Researcher: The target is a glutaredoxin domain-containing protein from unclassified Candidatus Peregrinibacteria.

Target sequence: MHTCLTMPTFDLYCFPHCVDCEMLKEELRRRKIPFSNHDVSSSAAELTSMKVLTEGIVHFPVLVVDKDTEHIRVAAGLEDAKWLL

Starting nanobody, numbered sequentially along the chain: QVQLVESGGGLVQAGGSLRLSCAASGRSSSDYAMGWFRQAPGKERESVAAINSSGEYTHYADSVKGRFTISRDNSKNTVYLQMNSLKPEDTAVYYCAAAVSGGGGNIRRYRYWGQGTQVTVSS

Computed backbone of the complex, before any changes:
């Protein structure tokens, strides 16, 4: 079968005590959208990965939709992220 | 790649109503935030309304609040603009657009554009 119903995937890049990050997580939970959380404060690799995806922009939260696909979408900051939900 | 086609434009008397449609093909429009923009002759293209992927978050330009309503039907891969209480100042080409890195009134977030549909509001 060359067509299937696939759900988008969501990856968040955040740090502890980020108010906007917690707001986005709450919105995702309210919508029952599963997501992977990436804590950039505890991993230089995660921060580096995020910066590659945002082409250097550091504005949290970073939301990545359909990571590792040709249809990847990346929003930096809460306002831009809300539009991808 | 997503292709967008607007329809529903035309000539209407001031005070009248029109409903614009934006049909998406190639990709589901539900993958994107969507927006309506307009451009009158000699003016810059401006944001009119925007809606996020799920349809739960919207934005409107101040000049159209209370008169225009953006909506989407993801099962039909279509976004709508209901335009009520039309004024001559609303005369423009209306464009549908899809955003890949955000949305709302920020024109720089929109990657894919339709060819536009003319709306003319006569006095």

Modeller: Every structure and shift in binding here is a computed prediction, unconfirmed by measurement.

Researcher: The first trial changes the binder's tyrosine 32 to glutamate in CDR1 and asparagine 52 to aspartate in CDR2. Verdict?

Modeller: Strongly detrimental, by prediction. In the parent sequence, Tyr32 grazes the target's Arg73, while Asn52 rests against target Trp83 and hydrogen-bonds to the backbone of Lys82 and Leu85. Aspartate cannot donate such bonds, which may matter, but the variant has no reliable pose and either change could be responsible.

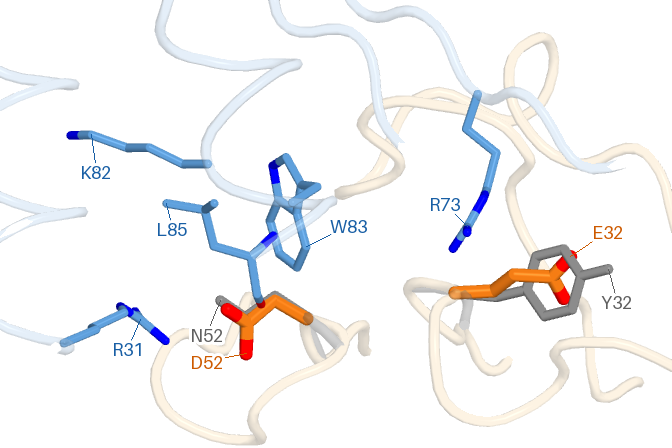
Tyrosine 32 to glutamate and asparagine 52 to aspartate, overlaid on the parent's pose near target Arg73, Lys82, Trp83 and Leu85, with old side chains gray, new ones orange and target residues blue. Each close-up shows one of several predicted models, with close polar atoms joined by dashes; the text goes by what most predictions agree on, which may be fewer bonds.

Researcher: Is a variant with asparagine 52 to aspartate and tyrosine 57 to phenylalanine, both in CDR2, going to bind worse?

Modeller: Yes, it is predicted to. The binder's Tyr57 lies against target Glu79, Lys82 and Trp83 and hydrogen-bonds to Glu79. Phenylalanine keeps the ring but lacks the hydroxyl, so both changes remove hydrogen-bond donors. With the pose uncertain, I cannot separate their effects.

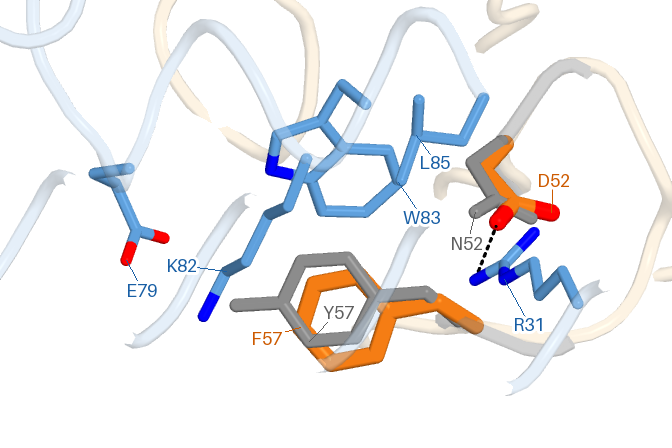
Asparagine 52 to aspartate and tyrosine 57 to phenylalanine, near target Glu79, Lys82, Trp83 and Leu85.

Researcher: My colleague thinks valine 100 to serine with glycine 102 to leucine, in CDR3, binds more poorly than the parent sequence. Is that true?

Modeller: The prediction agrees, by a wide margin. Val100 only brushes the target's Arg73, Val74 and Leu84, and Gly102 its Asp80, Trp83 and Leu84. Leucine may be too bulky for that space, though the variant finds no dependable placement and losing valine could also count.

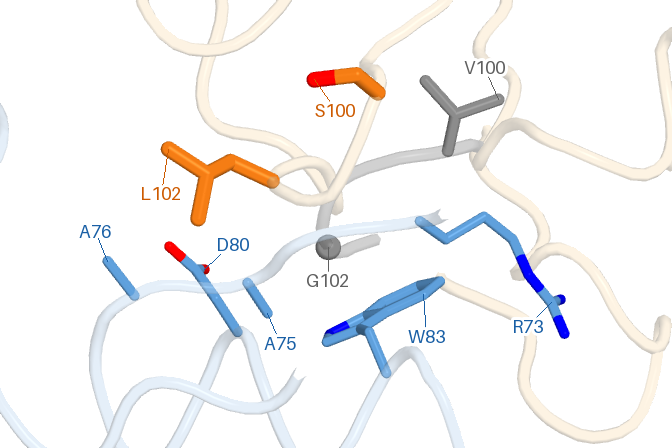
Valine 100 to serine and glycine 102 to leucine, near target Arg73, Asp80 and Trp83.

Researcher: Describe what happens to predicted affinity with arginine 27 to threonine in CDR1 and glycine 103 to isoleucine in CDR3.

Modeller: It falls sharply. The binder's Arg27 leans on target His71 and hydrogen-bonds to it, despite the like charge of target Arg73 nearby. Gly103 skims target Asp80 and Trp83. Threonine may not reach the histidine, and isoleucine may crowd the loop, but no trustworthy pose shows either.

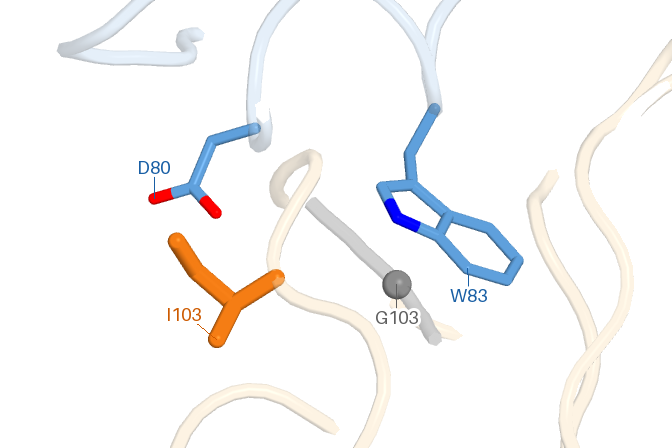
Glycine 103 to isoleucine, near target Asp80 and Trp83.

Researcher: Does serine 101 to aspartate, in CDR3, do anything to binding at all?

Modeller: Yes, it weakens predicted binding. Both residues make only glancing contact with the target's Val74, Ala75 and Asp80, so the new negative charge sits near an acid without gaining a partner. The binder's Asp31 also ends up near target Asp66. Repulsion is a plausible cause.

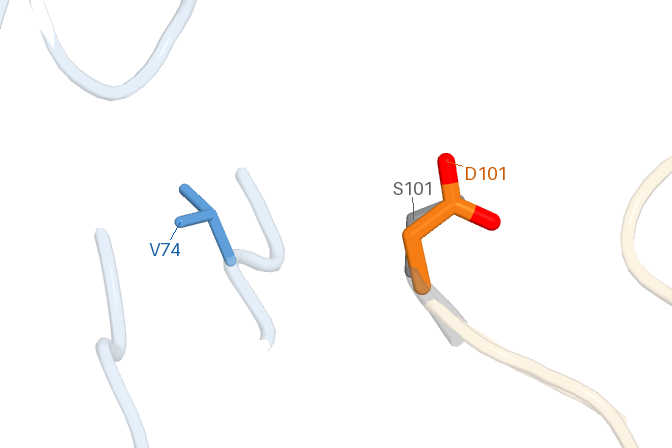
Serine 101 to aspartate, beside target Val74.

Researcher: What is the verdict on glycine 102 to arginine alone?

Modeller: Heavily detrimental in the prediction. Arginine might in principle pair with the target's Asp80, yet no credible pose emerges. I infer that this spot beside target Trp83 and Leu84 needs glycine's small size or flexible backbone.

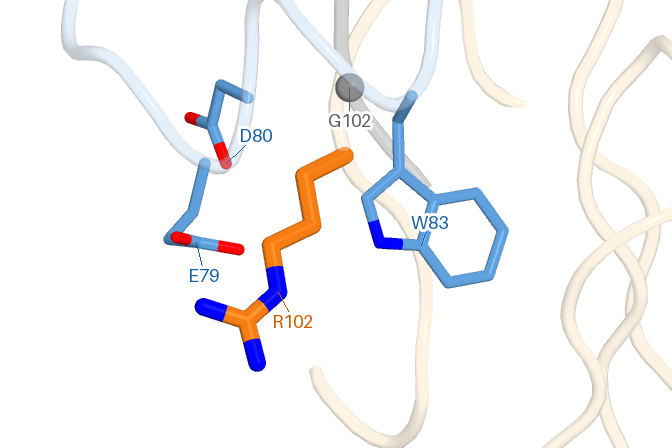
Glycine 102 to arginine, near target Glu79, Asp80 and Trp83.

Researcher: Will serine 53 to valine, in CDR2, make binding worse?

Modeller: No, it is predicted to be much better. Ser53 forms backbone hydrogen bonds with the target's Trp83 and Leu85. Valine keeps the Trp83 bond, gives up the other, and nestles against Leu84 and Leu85. Covering those leucines with a nonpolar side chain probably outweighs both that loss and the binder's Asp31 no longer resting on target Arg73. This variant becomes the parent sequence.

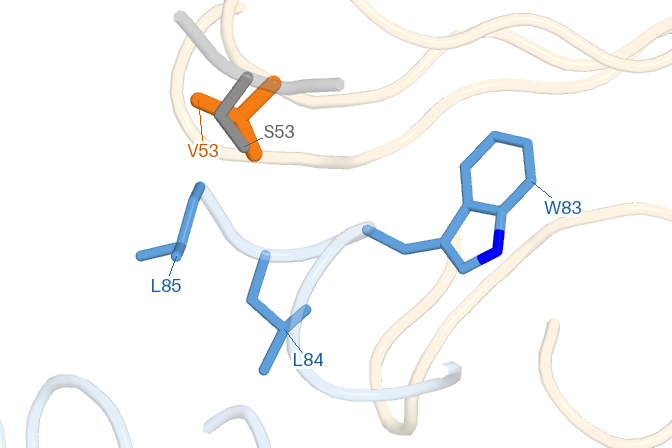
Serine 53 to valine, beside target Trp83, Leu84 and Leu85.

Researcher: My colleague expects glycine 102 to alanine to bind more poorly than the parent sequence. Your opinion?

Modeller: The prediction sides with your colleague. Alanine presses against the target's Asp80 and Trp83, which glycine merely grazes. More contact need not mean a better fit: even a methyl group seems to crowd this spot or restrict the loop.

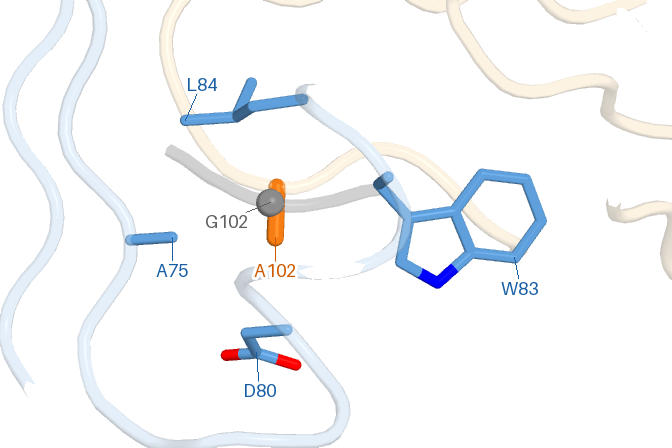
Glycine 102 to alanine, near target Ala75, Asp80, Trp83 and Leu84.

Researcher: How does predicted affinity respond to glycine 104 to isoleucine with arginine 109 to leucine, both in CDR3?

Modeller: It drops steeply. Gly104 lightly touches the target's Trp83, and Arg109 forms a salt bridge with target Asp80. Leucine cannot supply that charge, and isoleucine may stiffen the loop. The variant cannot be placed reliably, so the blame stays unassigned.

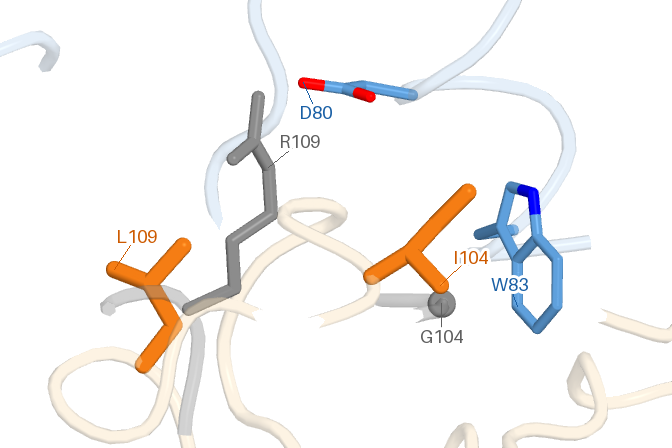
Glycine 104 to isoleucine and arginine 109 to leucine, near target Asp80 and Trp83.

Researcher: Does valine 53 to serine with valine 100 to threonine affect binding at all?

Modeller: Yes, it is predicted to weaken it. Ser53 regains the backbone bond to target Leu85 but loses the nonpolar contact with Leu84 and Leu85. Thr100 lies against target Arg73, as does the binder's Asp31 again, but lacks the backbone bond Val100 now makes with target Val74. Since Val53 helped on its own, its removal is the likelier cause.

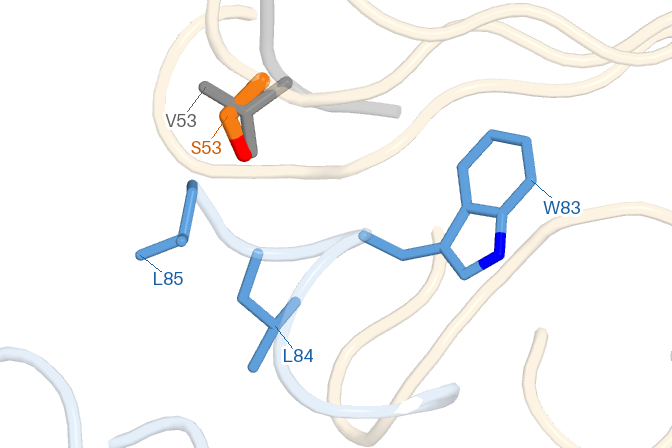
Valine 53 to serine, beside target Trp83, Leu84 and Leu85.

Researcher: Verdict on tyrosine 57 to arginine with valine 100 to threonine?

Modeller: Beneficial, as modelled. Arg57 still lies along the target's Lys82 and Trp83, but loses tyrosine's hydrogen bond to Glu79 and brings a like charge near Lys82. Thr100 keeps the backbone bond to target Val74 and adds contact with Arg73. Elsewhere, the binder's Asn52 loses its bond to target Lys82, and Glu56 its salt bridge with target Arg31. These contacts do not readily explain the gain, and neither change is isolated. Both enter the parent sequence.

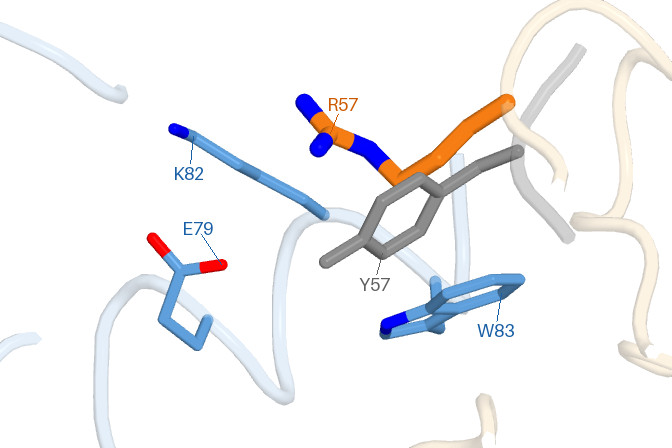
Tyrosine 57 to arginine, near target Glu79, Lys82 and Trp83.

Researcher: Is glycine 102 to tryptophan with glycine 103 to serine going to bind worse?

Modeller: Yes, far worse by prediction. Both glycines sit lightly against the target's Asp80 and Trp83, and replacing them leaves no convincing pose. Tryptophan fits the pattern of poorly tolerated side chains at 102, although serine may contribute.

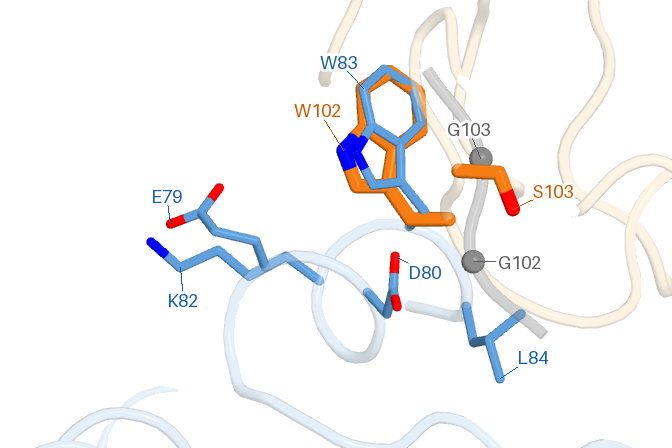
Glycine 102 to tryptophan and glycine 103 to serine, overlaid on the parent's pose near target Asp80, Trp83 and Leu84.

Researcher: Is my colleague correct that alanine 50 to asparagine, in CDR2, with glycine 102 to alanine binds more poorly?

Modeller: Yes, predicted binding is much poorer. Asn50 touches the target's Trp83 as alanine does, but puts a larger, polar group against the ring. Ala102 meets target Asp80 and makes a backbone bond with Val74. The binder's Asn52 and Glu56 recover their lost bonds, but its Ala33, Thr100 and Arg109 lose close contact with target Trp83, Arg73 and Asp80, respectively. Ala102 was already unfavorable alone, so the share due to Asn50 is unclear.

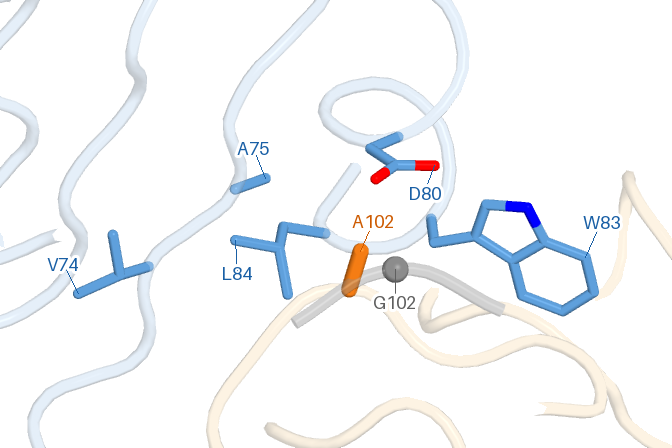
Glycine 102 to alanine, near target Val74, Asp80 and Trp83.

Researcher: Describe the effect on predicted affinity of aspartate 31 to asparagine, in CDR1, with serine 101 to tyrosine.

Modeller: It rises. Asn31 keeps aspartate's hydrogen bond to the target's Arg73, which runs through the backbone and needs no charge. Tyr101 settles against target Val74, which serine only brushes, plausibly burying nonpolar surface. The binder's Tyr32 gains a hydrogen bond to target His71, Asn52 and Glu56 regain their bonds, and Arg27 and Glu56 escape nearby like charges, though Thr100 leaves target Arg73. This trial cannot divide the credit, and both changes join the parent sequence.

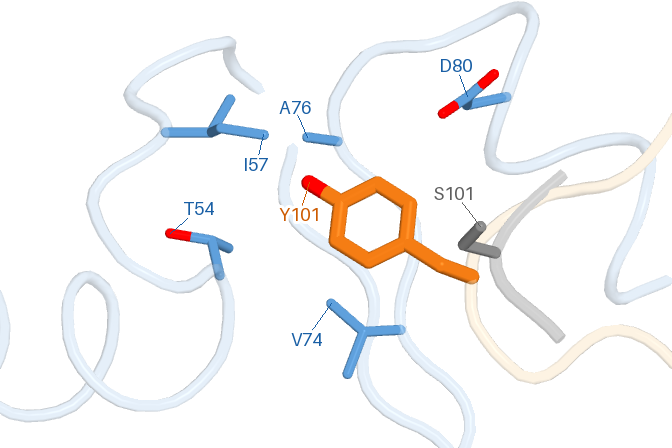
Serine 101 to tyrosine, near target Thr54, Ile57 and Val74.

Researcher: Does alanine 33 to proline, in CDR1, with tyrosine 101 to serine do anything to binding?

Modeller: Yes, the prediction is weaker binding. Pro33 keeps alanine's contact with the target's Trp83 and adds Leu84, while Ser101 gives up the close fit against Val74. Hydrogen bonds from the binder's Tyr32 to target His71 and from Gly102 to target Val74 disappear. New interactions, including binder Arg27 pairing with target Glu70 and binder Ser54 bonding to target Arg31, apparently fail to compensate.

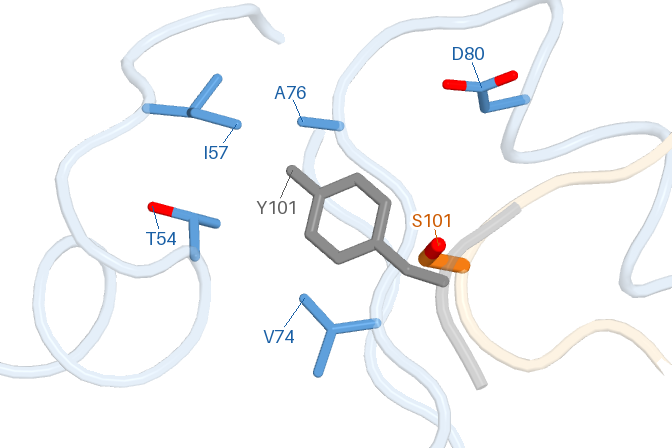
Tyrosine 101 to serine, near target Thr54, Ile57 and Val74.

Researcher: And the verdict on tyrosine 101 to serine alone?

Modeller: Detrimental, by prediction. Serine again only skims the target's Val74, and the same bonds from the binder's Tyr32 and Gly102 vanish. Binder Thr100 returns to target Arg73, and Glu56 pairs with target Arg30 while approaching the like-charged Glu27. This isolates Tyr101 as helpful, perhaps because its ring both covers Val74 and steadies the loop. The separate effects of Asn31 and Pro33 remain unknown.

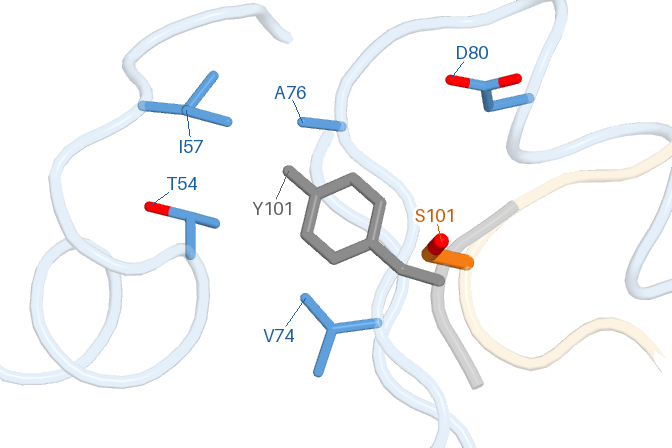
Tyrosine 101 to serine, with target Val74, Ala76 and Asp80.

Researcher: Which design comes out best overall?

Modeller: The current parent sequence, carrying Asn31, Val53, Arg57, Thr100 and Tyr101. It is predicted to bind far better than the start, and its modelled interface is confident.

Final sequence: QVQLVESGGGLVQAGGSLRLSCAASGRSSSNYAMGWFRQAPGKERESVAAINVSGERTHYADSVKGRFTISRDNSKNTVYLQMNSLKPEDTAVYYCAAATYGGGGNIRRYRYWGQGTQVTVSS

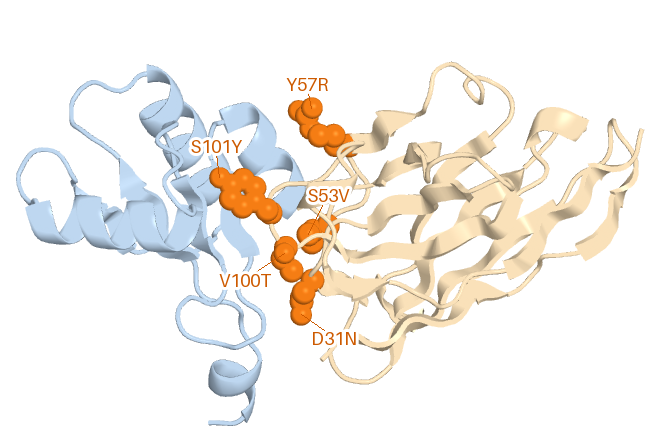
The whole final complex, with the target pale blue, the binder pale orange and side chains that differ from the start as orange spheres.

Researcher: So what does this target want from a binder?

Modeller: The predictions favor nonpolar cover for two patches. At the end of the target's chain, Trp83 is surrounded by the binder's Ala33, Ala50, Asn52, Arg57 and His59, while a compact hydrophobic residue at 53 covers target Leu84 and Leu85. On the target's strand, Val74 favors tyrosine at binder position 101 and makes backbone bonds with Thr100 and Gly102.

Polar contacts complete the modelled interface, though none was tested alone. The binder's Asn52 and Ser54 hydrogen-bond to the target's terminal backbone, Arg27 and Tyr32 to His71, and Asn31 to Arg73. Binder Glu56, Arg57 and Arg109 form salt bridges with target Arg31, Glu79 and Asp80, respectively.

The predictions argue most clearly against any side chain at binder position 102, an acid at 101, and serine at 53 or 101. Aspartate at 52, asparagine at 50, replacing Gly103 or Gly104, and removing Arg27 or Arg109 also look unfavorable, but that evidence comes only from paired changes.